The target was a DUF1653 domain-containing protein from Burkholderiaceae.

Target sequence: MRQTHPSLFPIGSVLKHKKTGGFYQVIGLAKIEATLEMAYVYESRQTHDYWIRPQAEMEDGRFELAD

Starting binder: SGRLRRFVMRFADGETFTLYSDMPDAAFAVLLHLIRASDAASVTVEGPEELAPRFRRRVERARAAGKLRQRVTVRPLPEEQ

A model of the two together, with the target as the first chain:
């Protein structure tokens, strides 16, 4: 059963963006204060830029777990 | 799960940013990145007490390298219930 923050991608996992082939690492989850929604915080393995994306968008099929 | 560590950035206007992670060094890098990108003069960061010295060292290194202009105060979070 889910307890606090159900998420498709575990913290620490490496993801691949299906269209670009870019690799990203999930760093953590943040709470969006205005909406109380959760967001992924993740880092590009190539550019080292940080990204924040609402959970629903992150889990919409654009990313897959990298082996 | 309830094993994630909680990190809170607090701005002078009372706004906060909360990050949950079990990767403290990566979490610190994210927090410093956000602080550097902000126009705030000062930010308070709260996190697990045992990690505070580690974060303070990171802040010191960033300042010594000329990569941090904001004043950063590091405090422990109250113990979680």
């Amino acid at each position: 059963m889910r307890q606090t923050h159900p998420s498709l991608f575990p913290i620490g996992s490496v993801l691949k963006h299906k269209k670009t082939g870019g690799f990203y690492q999930v760093i953590g989850l943040a709470k969006i204060e205005a909406t109380l929604e959760m967001a992924y915080v993740y880092e590009s393995r190539q550019t080292h830029d940080y990204w924040i994306r609402p959970q629903a968008e992150m889990e919409d099929g654009r990313f897959e777990l990298a082996d | 799960s309830g094993r994630l560590r909680r990190f809170v950035m607090r701005f002078a206007d009372g706004e906060t940013f909360t990050l949950y992670s079990d990767m403290p060094d990566a979490a610190f890098a994210v927090l410093l990145h956000l602080i550097r990108a902000s126009d705030a003069a000062s930010v308070t960061v709260e996190g697990p007490e045992e990690l505070a010295p580690r974060f303070r060292r990171r802040v010191e290194r960033a300042r010594a390298a000329g990569k941090l202009r904001q004043r950063v105060t590091v405090r422990p979070l109250p113990e979680e219930q």

All structures and binding effects described here were predicted by computation, not measured.

## Step 1: S21T

With the S21T replacement, predicted affinity held, and the starting binder remained the baseline. Both serine and threonine at this position in the binder's second strand hydrogen-bonded to the backbone of target I27, so their shared hydroxyl was probably what mattered. Binder T16 lost its backbone hydrogen bond to target E33 at no evident cost.

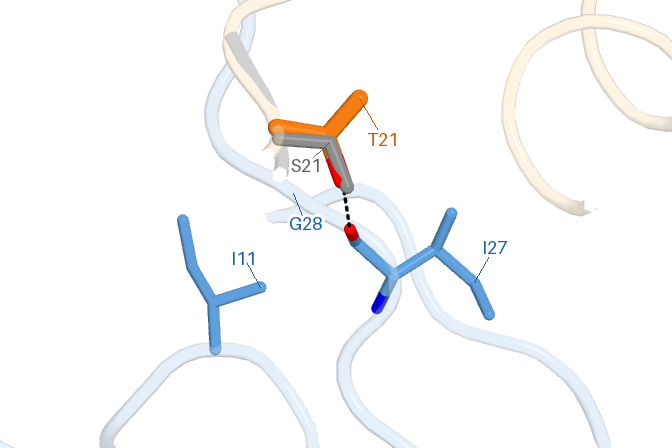
S21T beside target I11, I27 and G28, with the old side chain in gray, the new one in orange and target residues in blue. These views use one predicted model apiece and draw its polar contacts as dashes; only those that persist from model to model count as bonds in the text.

## Step 2: L19I

The binder with L19I was a far weaker predicted hit than the baseline. Leucine had reached from the second strand to target G28 and V41, whereas the isoleucine variant could not be placed reliably. Branching next to the backbone may have fitted this spot poorly.

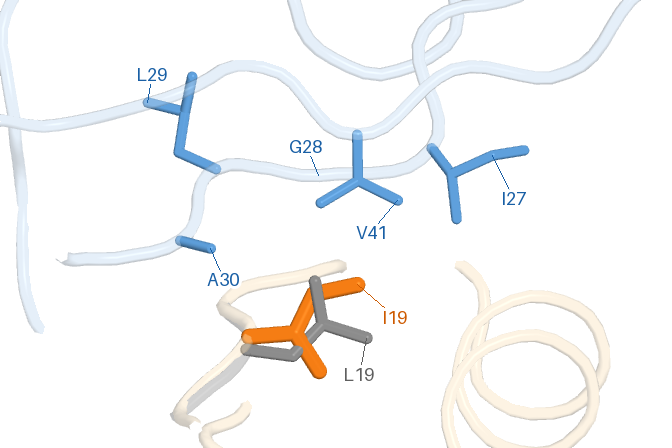
L19I with target I27, G28, L29, A30 and V41.

## Step 3: F17L and Y20W

Compared with the baseline, the binder carrying F17L and Y20W showed a gain in predicted affinity, and both second-strand replacements were carried forward. Leucine kept phenylalanine's contact with target A30 but not with I52. Tryptophan retained the backbone pairing with target L29 and the contact with M38, and its larger ring also reached T4 and K31. Binder T16 engaged target E33 more fully, while binder L4 and M23 drew away from target I11. Neither replacement could be credited alone.

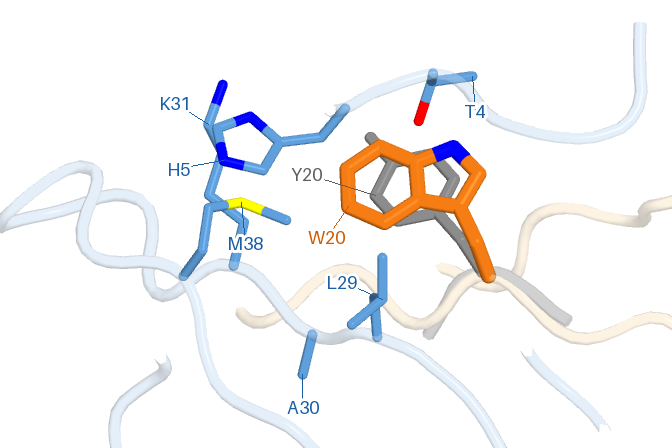
Y20W among target T4, L29, K31 and M38.

## Step 4: D22T

As a result of D22T, predicted affinity increased, and this variant became the baseline. Aspartate in this binder loop had only grazed target I11, while threonine settled against it. An uncharged side chain with a methyl group probably suited that hydrophobic neighbor better, outweighing a hydrogen bond lost between binder T16 and target E33.

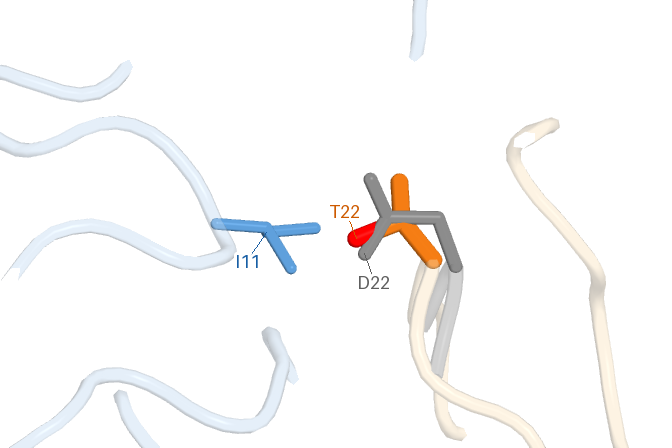
D22T next to target I11.

## Step 5: A26K

The binder with A26K was a stronger predicted hit and took over as the baseline. Like alanine, lysine in the binder's first helix lay against target I27, but it also formed a salt bridge with target E43. That charge pairing likely explained the gain.

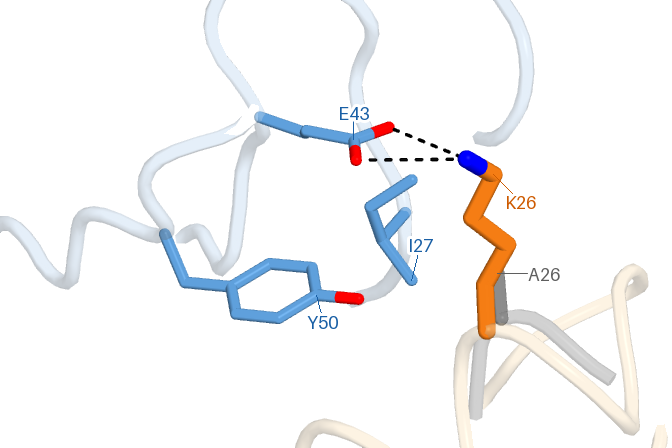
A26K with target I27, E43 and Y50.

## Step 6: L4F

Relative to the baseline, the binder carrying L4F showed a large loss of predicted affinity. Leucine in this binder loop had only brushed target M1, T4 and I11, and phenylalanine pressed more closely against T4 and I11. The added contact did not explain the loss.

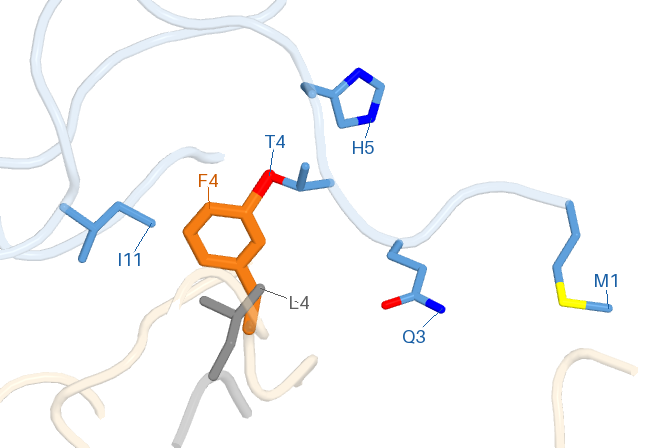
L4F near target M1, T4 and I11.

## Step 7: W20Y

After W20Y, predicted affinity held, and the baseline kept tryptophan. Tyrosine preserved the backbone pairing with target L29 but gave up packing against L29, K31 and M38, while binder L17 gained contact with target A30. The larger ring therefore seemed dispensable in this background, which cautioned against attributing the gain in step 3 to it.

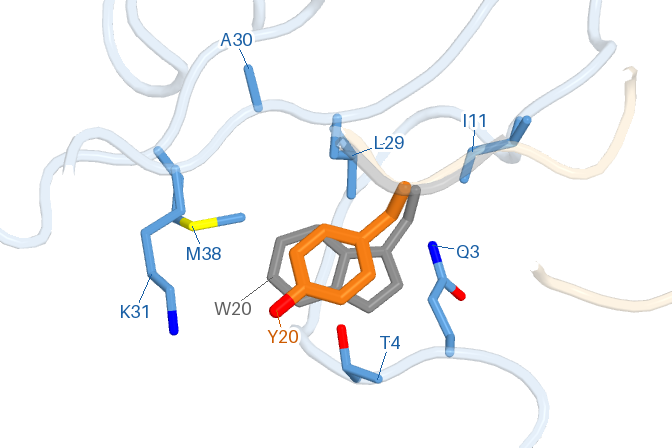
W20Y with target L29, A30, K31 and M38.

## Step 8: T18H and M23V

The binder with T18H and M23V was a weaker predicted hit than the baseline. Histidine maintained the strand's backbone pairing with target K31. In the binder's loop, methionine had rested on target I27, but the shorter valine only skimmed Q25. That lost hydrophobic contact was a plausible cause, though the replacements were not separated. A new hydrogen bond from binder W20 to the backbone of target Q3 did not make up the difference.

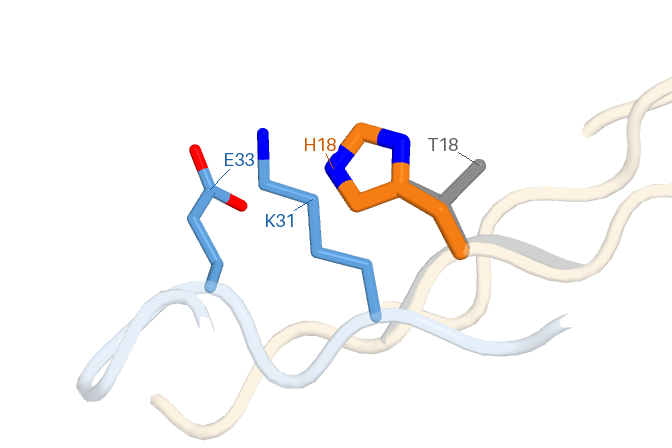
T18H beside target K31 and E33.

## Step 9: K26T

Against the baseline, the binder carrying K26T showed a large drop in predicted affinity. Threonine still touched target I27 but could not form the salt bridge with E43, supporting the inference that lysine's charge mattered. Binder T16 regained a hydrogen bond to target E33 without offsetting the loss.

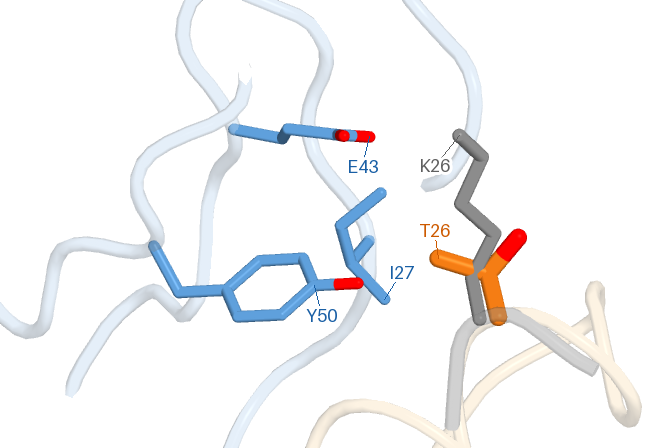
K26T with target I27, E43 and Y50.

## Step 10: L34V

Following L34V, computed affinity stayed about level, and the baseline was unchanged. Both side chains made only glancing contact with target I52 from the first helix, so shortening the leucine probably removed little from the interface.

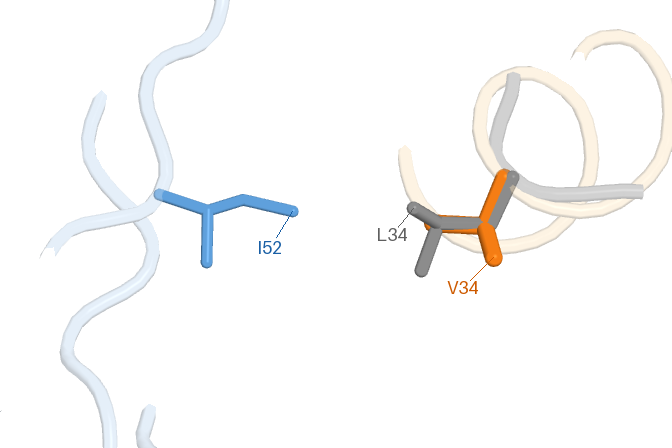
L34V near target I52.

## Step 11: L17Y and V30L

The binder with L17Y and V30L was predicted to be a far weaker hit than the baseline. Tyrosine leaned on target I32, where leucine had lightly touched A30, K31 and I32. On the helix, L30 met target V41 and Y50 as valine had, but binder L19 lost its contact with V41. Extra bulk at either position may have displaced it.

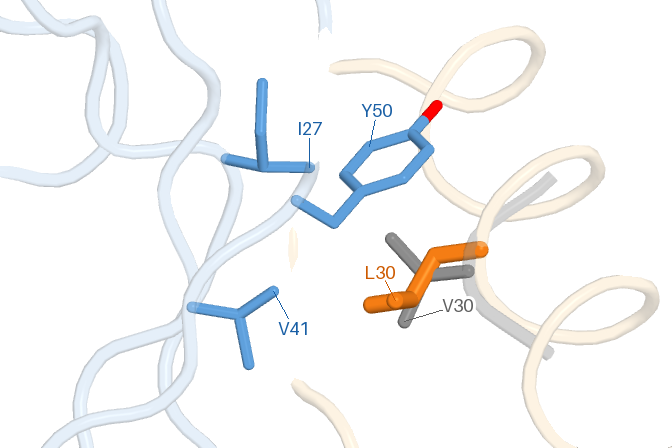
V30L with target I27, V41 and Y50.

## Step 12: K26F and A27G

Compared with the baseline, the binder carrying K26F and A27G showed a steep loss of predicted affinity. Binder K26 had contacted target I27 and E43, and binder A27 had grazed I27, but the variant gave no trustworthy bound structure. Phenylalanine cannot form a salt bridge and glycine tends to destabilize helices, so either could have contributed.

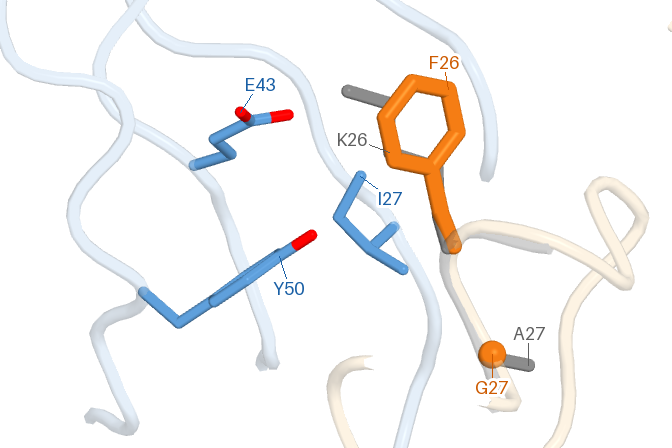
K26F and A27G beside target I27, E43 and Y50.

## Step 13: S21D

As a result of S21D, predicted affinity fell sharply below the baseline. Serine's hydrogen bond to the backbone of target I27 gave way to contact with target I11 and backbone pairing with L29. Binder M23 now paired with target I27 and touched Q25, while binder L19 left target G28 and V41, and binder T22 left target I11. The strand appeared to have shifted, perhaps because a carboxylate could not stand in for the hydroxyl as a hydrogen-bond donor.

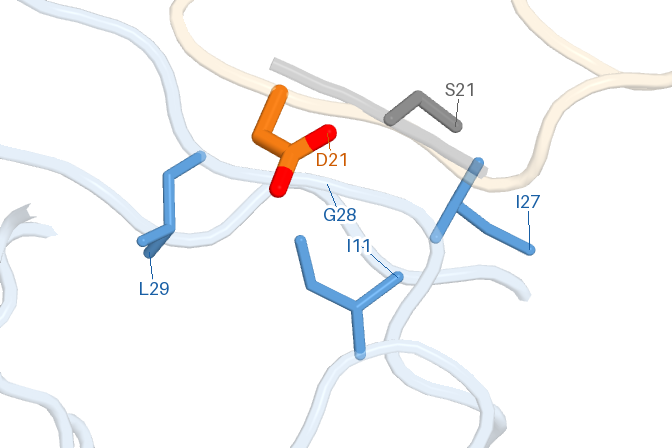
S21D with target I11, I27, G28 and L29.

## Step 14: T22Y

The binder with T22Y was a weaker predicted hit than the baseline. Both residues sat against target I11, so the contacts did not account for the difference. Together with step 4, this suggested that the loop position preferred a compact, uncharged side chain.

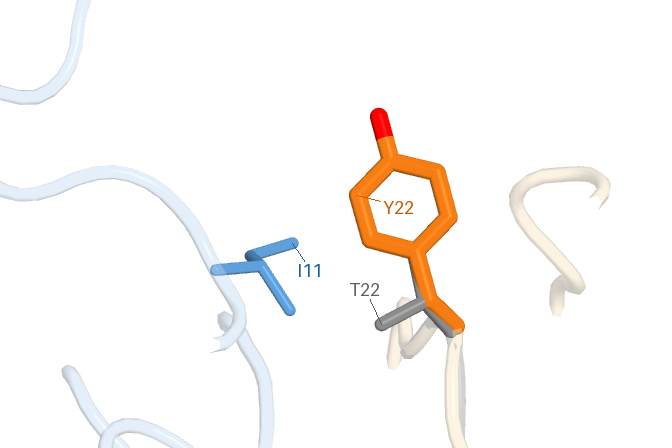
T22Y next to target I11.

## Step 15: T16F and A27F

Relative to the baseline, the binder carrying T16F and A27F showed a large loss of computed affinity. On the strand, F16 kept threonine's backbone pairing and packing with target E33. On the helix, F27 covered target I27 and V41, where alanine had scarcely reached I27. Binder L19 moved from target G28 and V41 to A30, possibly crowded out by F27, although neither replacement was tested alone.

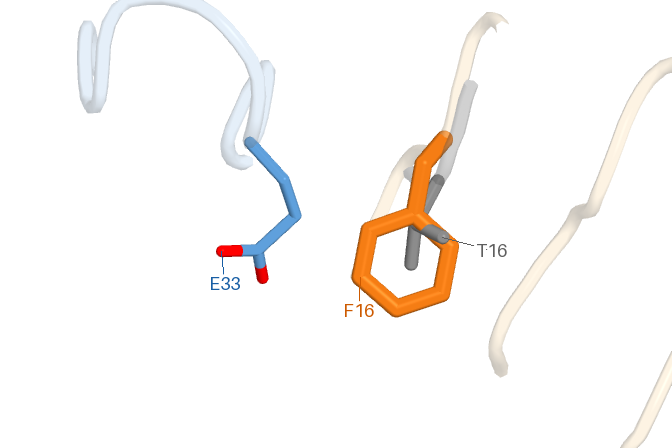
T16F beside target E33.

## Step 16: E79D

With E79D, predicted affinity held, and the baseline stayed as it was. Neither acidic residue made lasting contact with the target from this loop near the binder's C-terminus, consistent with the neutral result.

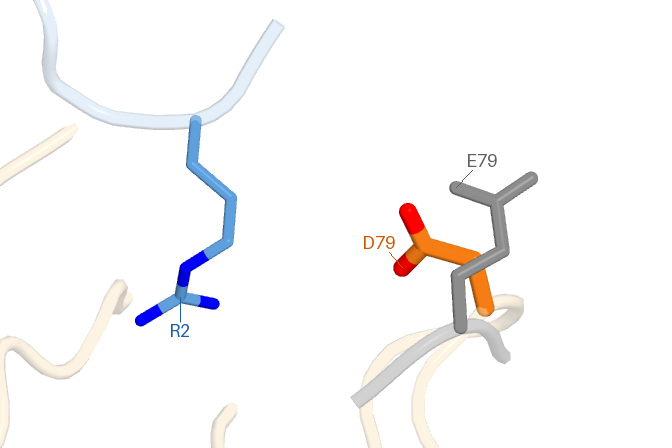
E79D shown with target R2.

## Step 17: L19Q

The binder with L19Q was a much weaker predicted hit than the baseline. Leucine's close fit against target G28 and V41 was reduced to faint contacts with I27, L29, A30 and V41. A polar amide probably suited this hydrophobic patch poorly, and the isoleucine result in step 2 suggested that shape mattered as well.

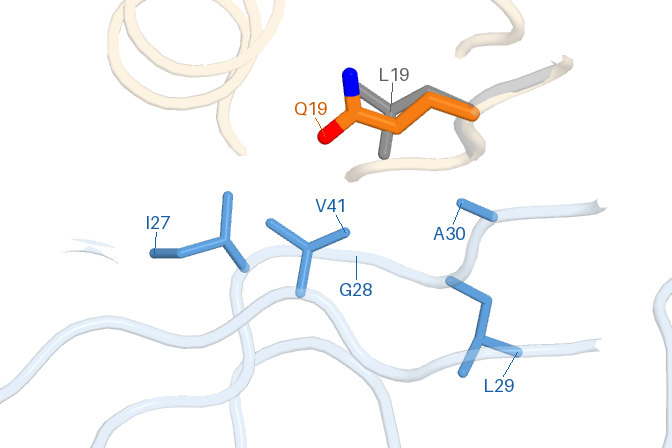
L19Q with target I27, G28, L29, A30 and V41.

## The best design and what the target favored

The best design overall was the baseline set in step 5. It carried F17L, Y20W, D22T and A26K, and its predicted binding was far better than that of the starting binder.

Final binder: SGRLRRFVMRFADGETLTLWSTMPDKAFAVLLHLIRASDAASVTVEGPEELAPRFRRRVERARAAGKLRQRVTVRPLPEEQ

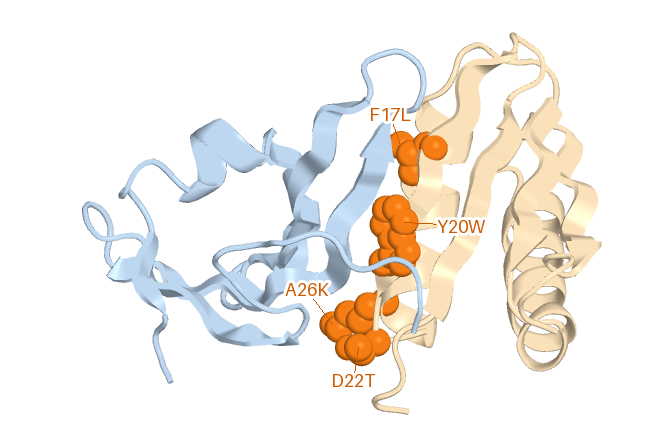
The final complex, with the target in pale blue, the binder in pale orange and side chains that differ from the start as orange spheres.

The predictions favored a binder strand whose backbone paired with the target, joining binder positions 16, 18 and 20 to target E33, K31 and L29. Along that strand, they favored leucine at 19 against target G28 and V41, either tryptophan or tyrosine at 20, and a small hydroxyl residue at 21 to bond with the backbone of target I27.

In the following loop, the preferred residues were a compact, uncharged threonine at 22 against target I11 and, less certainly, methionine at 23 against target I27. On the helix, lysine at 26 did best, combining contact with target I27 and a salt bridge to E43. Binder A29 and V30 completed the modelled interface at target Y50, with V30 also meeting target V41.

The predictions disfavored isoleucine or glutamine at binder position 19, aspartate at 21 or 22, loss of the positive charge at 26, and the aromatic residues tried at 4 and 22. Added bulk around binder L19 also looked risky, though that evidence came from paired replacements. Every variant that loosened the contact between position 19 and target V41 was predicted to bind far more weakly.